Engineer: The target is Piso0_001636 from Pichia sorbitophila: MQESNRFSGKLSKEQVMQNLTDYNAWSSVEEHEACIQGKPTVILTGIPPKKLVGSDQEKQLEWVVPLDIARGELDVGEINCWFSEIERISGHRPGRITLGTQNDDSTIVYYFVHDGIVKPQRN

The starting nanobody, numbered sequentially along its chain, is: QVQLQESGGGLVQPGGSLRLSCAASGDVFRIEVIGWYRQSPGKQRELVATILSVGLKIHVYSVKGRFTISRENAKNAWYLQMNSLKPEDTGVYYCHAALSPELESWGQGTQVTVSS

Folding the sequences together gives this model.
């Protein structure tokens, strides 16, 4: 079994994990094996150092889906599969997930994805 | 602080086309996510298409290949080109802009009716 990926270079999950831990000070960042539309993938969890939104609870666990923006498009069906797969893994359908978008210069931009609405994660 | 105004709705036959436009004014440089949503009679508002600030496009599957979202930065405007329209596409279409997790703006909506 491959330890973490199928490539010799960095994957989006590795860049997002590093960004969360080293540049954003998230704690307890962990990988979770998942299967989305028949394809193996990795979804992350972590705890931000402070509330991301004022109404959040302290130390709230966030689900983060890493994504390479080179793919260009994403459909809502895949997003629904993310929510369903997280529900399978954790036992609860989350109210939102965080999409961690990675571009080719290793910049990571985060978005909240709620049922039916997509918003930026930060001001 | 961002105001949005839609245009381009109307009555069209099945198979026809419409182009919706959304013009933004105010604090437009803070807009991070733009999109189009629709609400059919008796249903909740649903995402049709969105563009994230990084360029990634998201579409609901039922409109893929028929609708195209685009952005014209010079005019602070975005568009929804709707081709091969079906009666199921009938509803009120809203443009949407999000500036932060807690700050977003919606247009007033434009009616699209597809009937034979």
């Amino acid at each position: 079994m491959q330890e973490s990926n199928r490539f010799s270079g960095k994957l989006s999950k590795e860049q997002v994990m590093q960004n969360l831990t080293d540049y954003n000070a998230w704690s307890s960042v962990e990988e979770h094996e998942a299967c989305i539309q028949g394809k193996p993938t990795v979804i992350l969890t972590g705890i931000p150092p402070k509330k991301l939104v004022g109404s959040d609870q302290e130390k709230q666990l966030e689900w983060v889906v890493p994504l390479d923006i080179a793919r260009g498009e994403l459909d809502v069906g895949e997003i629904n599969c993310w929510f369903s797969e997280i529900e399978r893994i954790s036992g609860h359908r989350p109210g939102r997930i965080t999409l961690g978008t990675q571009n080719d210069d290793s910049t990571i931009v985060y978005y909240f994805v709620h049922d039916g609405i997509v918003k930026p994660q930060r001001n | 602080q961002v105001q949005l105004q839609e245009s381009g709705g109307g009555l069209v036959q099945p198979g026809g086309s419409l182009r919706l436009s959304c013009a933004a004014s105010g604090d437009v440089f803070r807009i991070e996510v733009i999109g189009w949503y629709r609400q059919s009679p008796g249903k909740q508002r649903e995402l049709v298409a969105t563009i994230l600030s990084v360029g990634l496009k998201i579409h609901v599957y039922s409109v893929k290949g028929r609708f195209t979202i685009s952005r014209e930065n010079a005019k602070n405007a975005w568009y929804l080109q709707m081709n091969s329209l079906k009666p199921e596409d009938t509803g009120v279409y809203y443009c949407h802009a999000a500036l932060s997790p807690e700050l977003e703006s919606w247009g007033q909506g434009t009616q699209v009716t597809v009937s034979s």

Analyst: All structures here are computed, and the binding outcomes are judged from those models rather than measured.

Engineer: Would E32R with K57T in the binder tighten or loosen its grip?

Analyst: Tighten it, the prediction says. In CDR1, Arg32 rests on target Pro120 as glutamate did. In CDR2, Thr57 keeps the backbone hydrogen bonds to target Gly72 and Leu74. Other contacts shift, and framework Lys64 gains a salt bridge to target Asp75, which may help. This becomes the parent, the design that later mutants build on.

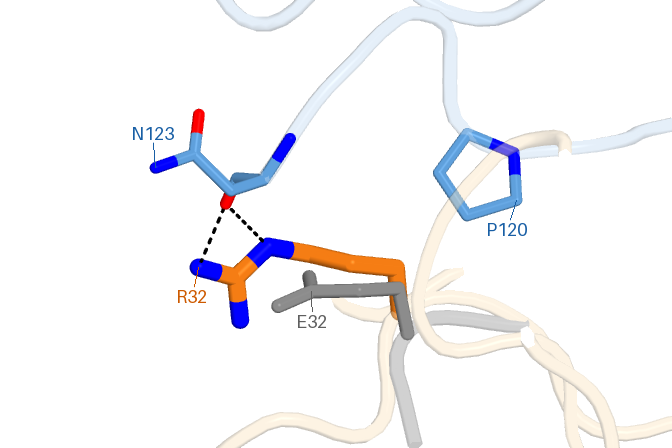
E32R near target Pro120 and Asn123, with the old side chain gray, the new one orange and target residues blue. Throughout, dashed lines are the polar contacts of just the one model drawn; some don't hold up in repeat predictions, and the text doesn't count them.

Engineer: Does L52Q with L56V strengthen binding?

Analyst: No, predicted binding gets far weaker, with no reliable placement. In the parent's CDR2, Leu52 lies against target Tyr111 and Val118, and Leu56 against Ile69 and Gly72. Polar glutamine and shorter valine may cover those surfaces poorly.

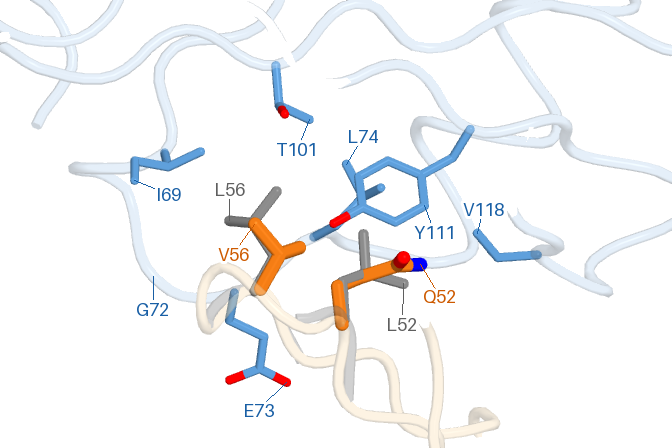
L52Q and L56V overlaid on the parent's pose, near target Ile69, Gly72, Tyr111 and Val118.

Engineer: Would you expect A98F with L99M to destabilise the complex?

Analyst: No, stability likely stays the same. In CDR3, Ala98 touches target Pro120 and Leu99 grazes it. Neither replacement makes a lasting contact, so the parent stays.

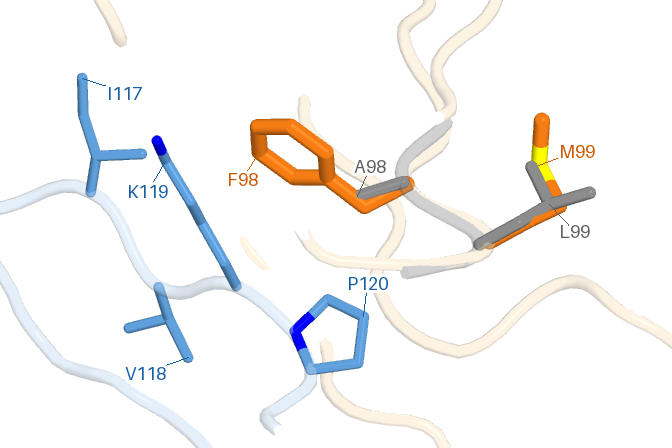
A98F and L99M near target Ile117, Lys119 and Pro120.

Engineer: After L52K and V54I, does the binder attach better?

Analyst: No, it is predicted to attach far less well, with no dependable pose. The parent's Val54 nestles among target Ile69, Thr101, Val109 and Tyr111. Isoleucine may crowd that pocket, while lysine brings charge to Leu52's hydrophobic contact.

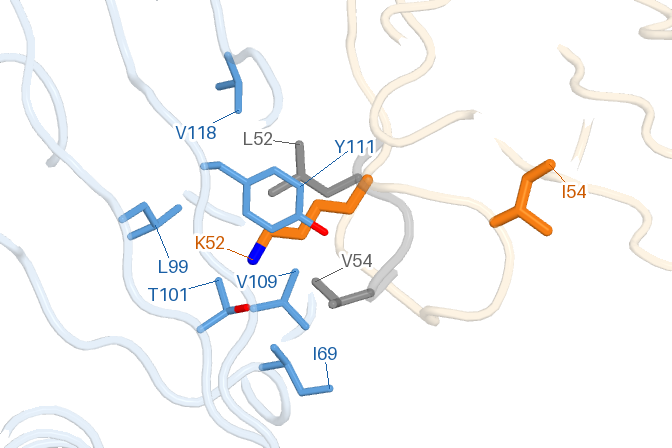
L52K and V54I overlaid on the parent's pose, near target Ile69, Val109, Tyr111 and Val118.

Engineer: Would L52E with P101R tighten or loosen the grip?

Analyst: Loosen it greatly in the model, which finds no convincing pose. Glutamate also puts charge at binder position 52. Arginine replaces a rigid CDR3 proline that touches target Val53, Phe112 and Pro120 through Arg122. Either could be responsible.

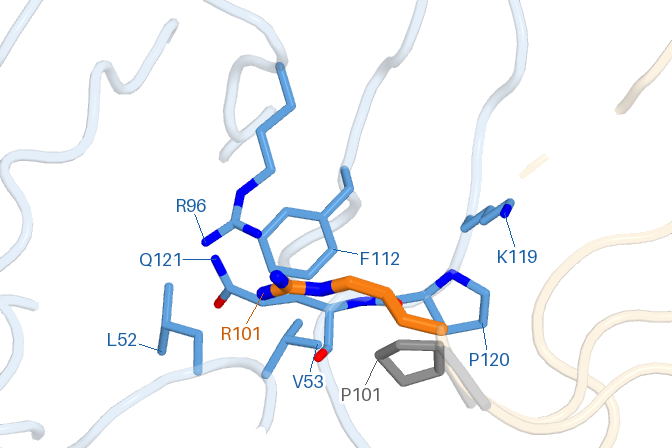
P101R overlaid on the parent's pose, near target Val53, Phe112 and Pro120.

Engineer: Does V33L with T57H strengthen the hold?

Analyst: No, computed binding gets weaker. In CDR1, Leu33 keeps valine's contacts with target Val118 through Pro120 but loses Tyr111, perhaps fitting less neatly. His57 keeps the backbone bonds and touches target Glu73, while binder Lys64 loses its salt bridge.

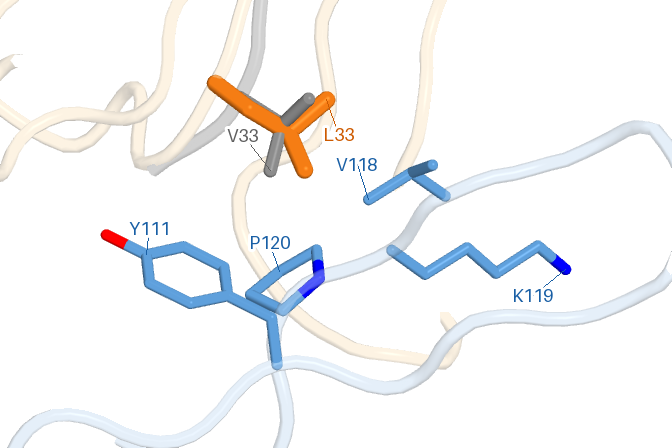
V33L near target Tyr111, Val118, Lys119 and Pro120.

Engineer: Would you expect L56Q with I58L to destabilise the complex?

Analyst: Yes, it is likely much less stable, and its arrangement is uncertain. Glutamine makes binder position 56 polar beside target Ile69. Leucine moves the branch point of Ile58, which sits against target Leu74 and Ile79. Both changes could disturb hydrophobic packing.

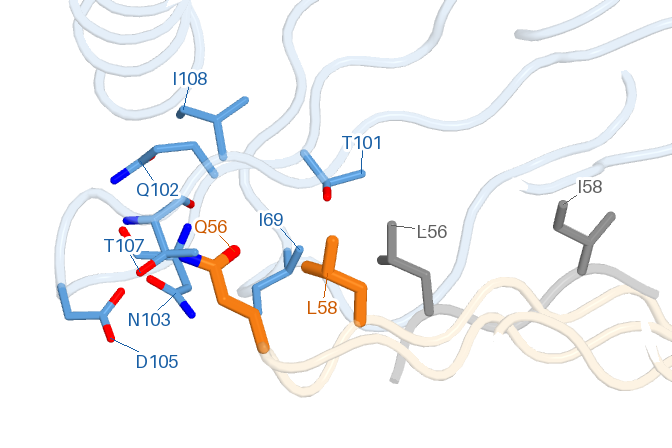
L56Q and I58L overlaid on the parent's pose, near target Ile69, Thr101 and Gln102.

Engineer: With I58L and L99F, does it attach better?

Analyst: No, far less well in the prediction. Leu58 keeps target Leu74 but loses Ile79, and binder Val54 loses target Thr101. Phe99 only brushes Pro120, as leucine did. That suggests shape matters at position 58, though the mutation isn't isolated.

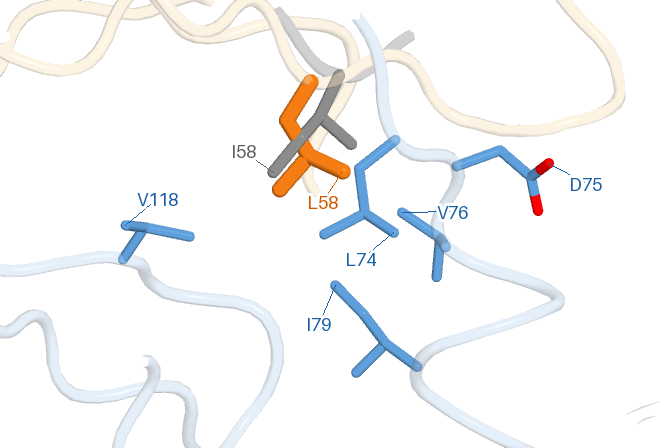
I58L near target Leu74, Val76 and Ile79.

Engineer: Would T57V with S100P tighten or loosen the grip?

Analyst: Neither, likely, so the parent stays. Val57 keeps the bonds to target Gly72 and Leu74, which use only its backbone. Ser100 in CDR3 hardly reaches target Pro120, so proline gives up little by making no consistent contact.

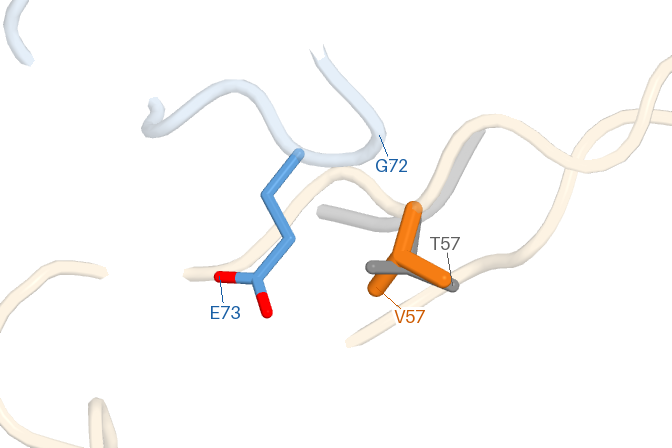
T57V near target Gly72 and Glu73.

Engineer: Does A98F with S100L strengthen binding?

Analyst: Yes, predicted binding strengthens, making this the new parent. Phe98 spans target Ile117, Lys119 and Pro120, where alanine reached only Pro120. Leu100 settles against Pro120, and binder Glu102 gains a salt bridge to target Arg122. Added hydrophobic coverage plausibly helps, but A98F brought no gain alongside L99M, so context seems to matter.

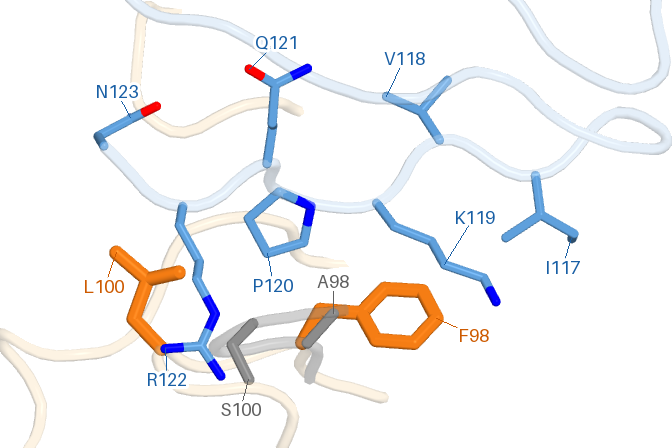
A98F and S100L near target Ile117, Lys119, Pro120 and Arg122.

Engineer: Would you expect V54H with L56Y to destabilise the complex?

Analyst: Yes, severely, by the prediction, and no trustworthy pose emerges. Both residues flank target Ile69 in the parent, and rings may be too bulky where valine and leucine fit.

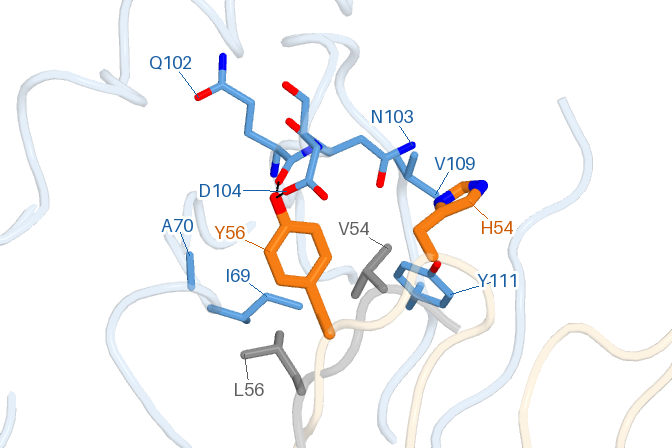
V54H and L56Y near target Ile69, Val109 and Tyr111.

Engineer: After V33W and E102Q, does it attach better?

Analyst: No, modelled attachment is far poorer and the binder shifts. Trp33 keeps target Val118 but loses Tyr111 and Lys119, suggesting it is too large. Neutral Gln102 cannot keep the salt bridge to target Arg122.

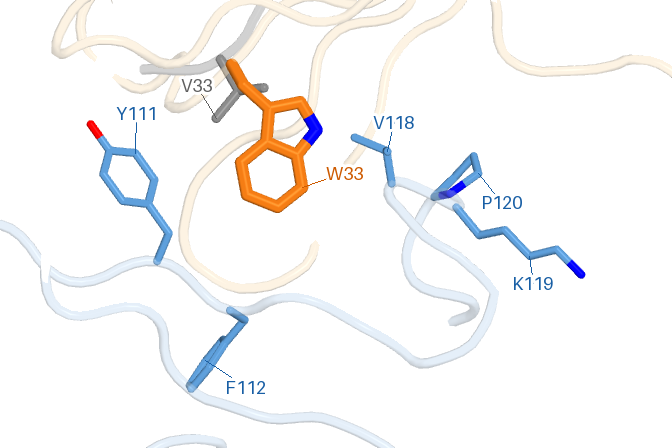
V33W near target Tyr111, Val118 and Lys119.

Engineer: Would L56Y with F98Q tighten or loosen the grip?

Analyst: Loosen it sharply, the model suggests, leaving the placement unresolved. Tyrosine again adds bulk beside target Ile69 and Gly72, and glutamine removes the ring covering Ile117, Lys119 and Pro120.

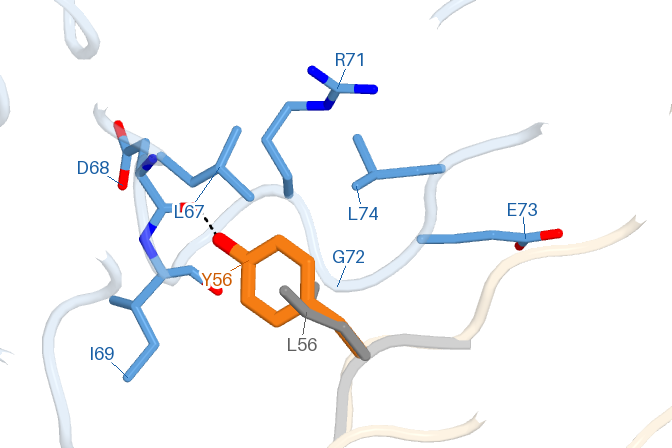
L56Y near target Ile69, Gly72 and Leu74.

Engineer: Does G55T with T57L strengthen the hold?

Analyst: No, predicted binding gets far weaker. Thr55 skims target Gly72, as glycine did, plus Arg71. Leu57 keeps its backbone bonds and touches Glu73. But the pose moves, and binder Ser53 loses its hydrogen bonds to target Tyr111. CDR2 may need glycine's flexibility.

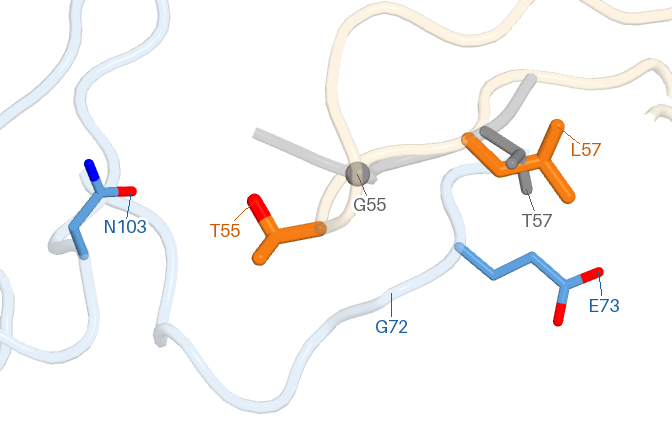
G55T and T57L near target Gly72 and Glu73.

Engineer: Would you expect L52I with I58L to destabilise the complex?

Analyst: Yes, it is likely greatly destabilised, with no credible pose. The parent's residues both touch target Val118, with Leu52 also on Tyr111 and Ile58 on Leu74 and Ile79. These swaps preserve size and hydrophobicity, so branching probably matters.

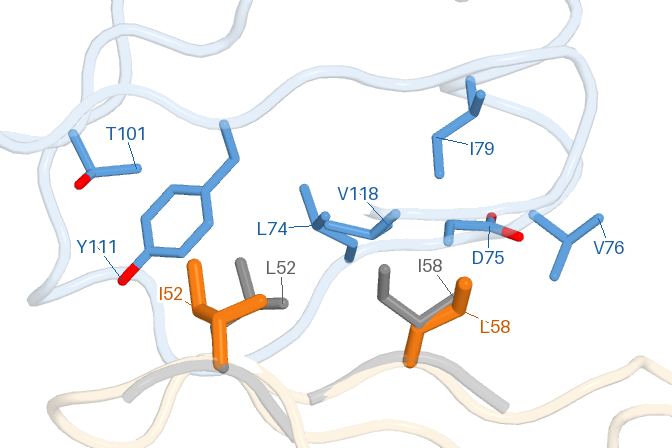
L52I and I58L near target Leu74, Ile79, Tyr111 and Val118.

Engineer: With S53D and L99M, does it attach better?

Analyst: Yes, it is predicted to attach better, and both mutations stay. Asp53 in CDR2 keeps a side-chain hydrogen bond to target Tyr111 but loses serine's backbone one. Met99 grazes Pro120, like leucine. Binder Arg32 gains a hydrogen bond to target Gln121's backbone, while Val33 and Leu100 lose some packing. The contacts don't clearly explain the gain.

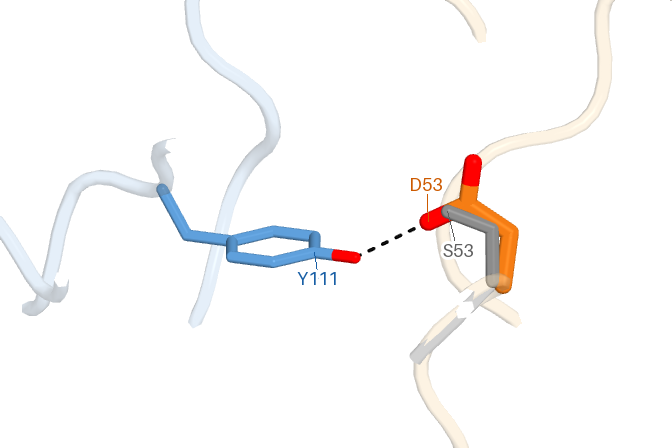
S53D beside target Tyr111.

Engineer: Which design comes out best?

Analyst: That one, carrying E32R, S53D, K57T, A98F, L99M and S100L. It has a confidently modelled interface and is predicted to bind far better than the start: QVQLQESGGGLVQPGGSLRLSCAASGDVFRIRVIGWYRQSPGKQRELVATILDVGLTIHVYSVKGRFTISRENAKNAWYLQMNSLKPEDTGVYYCHAFMLPELESWGQGTQVTVSS

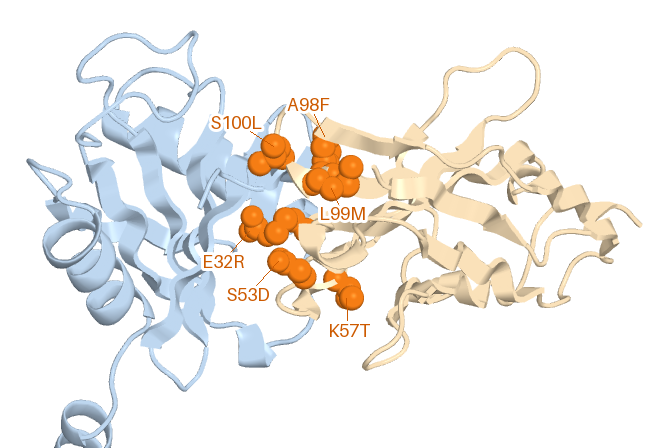
The final complex, with the target pale blue, the binder pale orange and side chains differing from the start as orange spheres.

Engineer: What does this target want from a binder?

Analyst: The predictions favor closely fitted aliphatic side chains: binder Val33 and Leu52 on target Tyr111, Val54 and Leu56 around Ile69, and Ile58 on Leu74 and Ile79. They favor keeping Gly55, a hydrogen-bonding partner for Tyr111 at position 53, and threonine or valine at 57, where the backbone does the bonding.

In CDR3, they favor hydrophobic Phe98 and Leu100 together, with Pro101, along target Ile117 through Arg122. Charged or polar contacts come from binder Arg32 to target Gln121, Lys64 to Asp75, and Glu102 to Arg122.

They disfavor charge or polarity at binder position 52, rings at 33, 54 and 56, and even leucine–isoleucine swaps at 52 and 58. Since every mutant carries two mutations, each single-position preference remains an inference.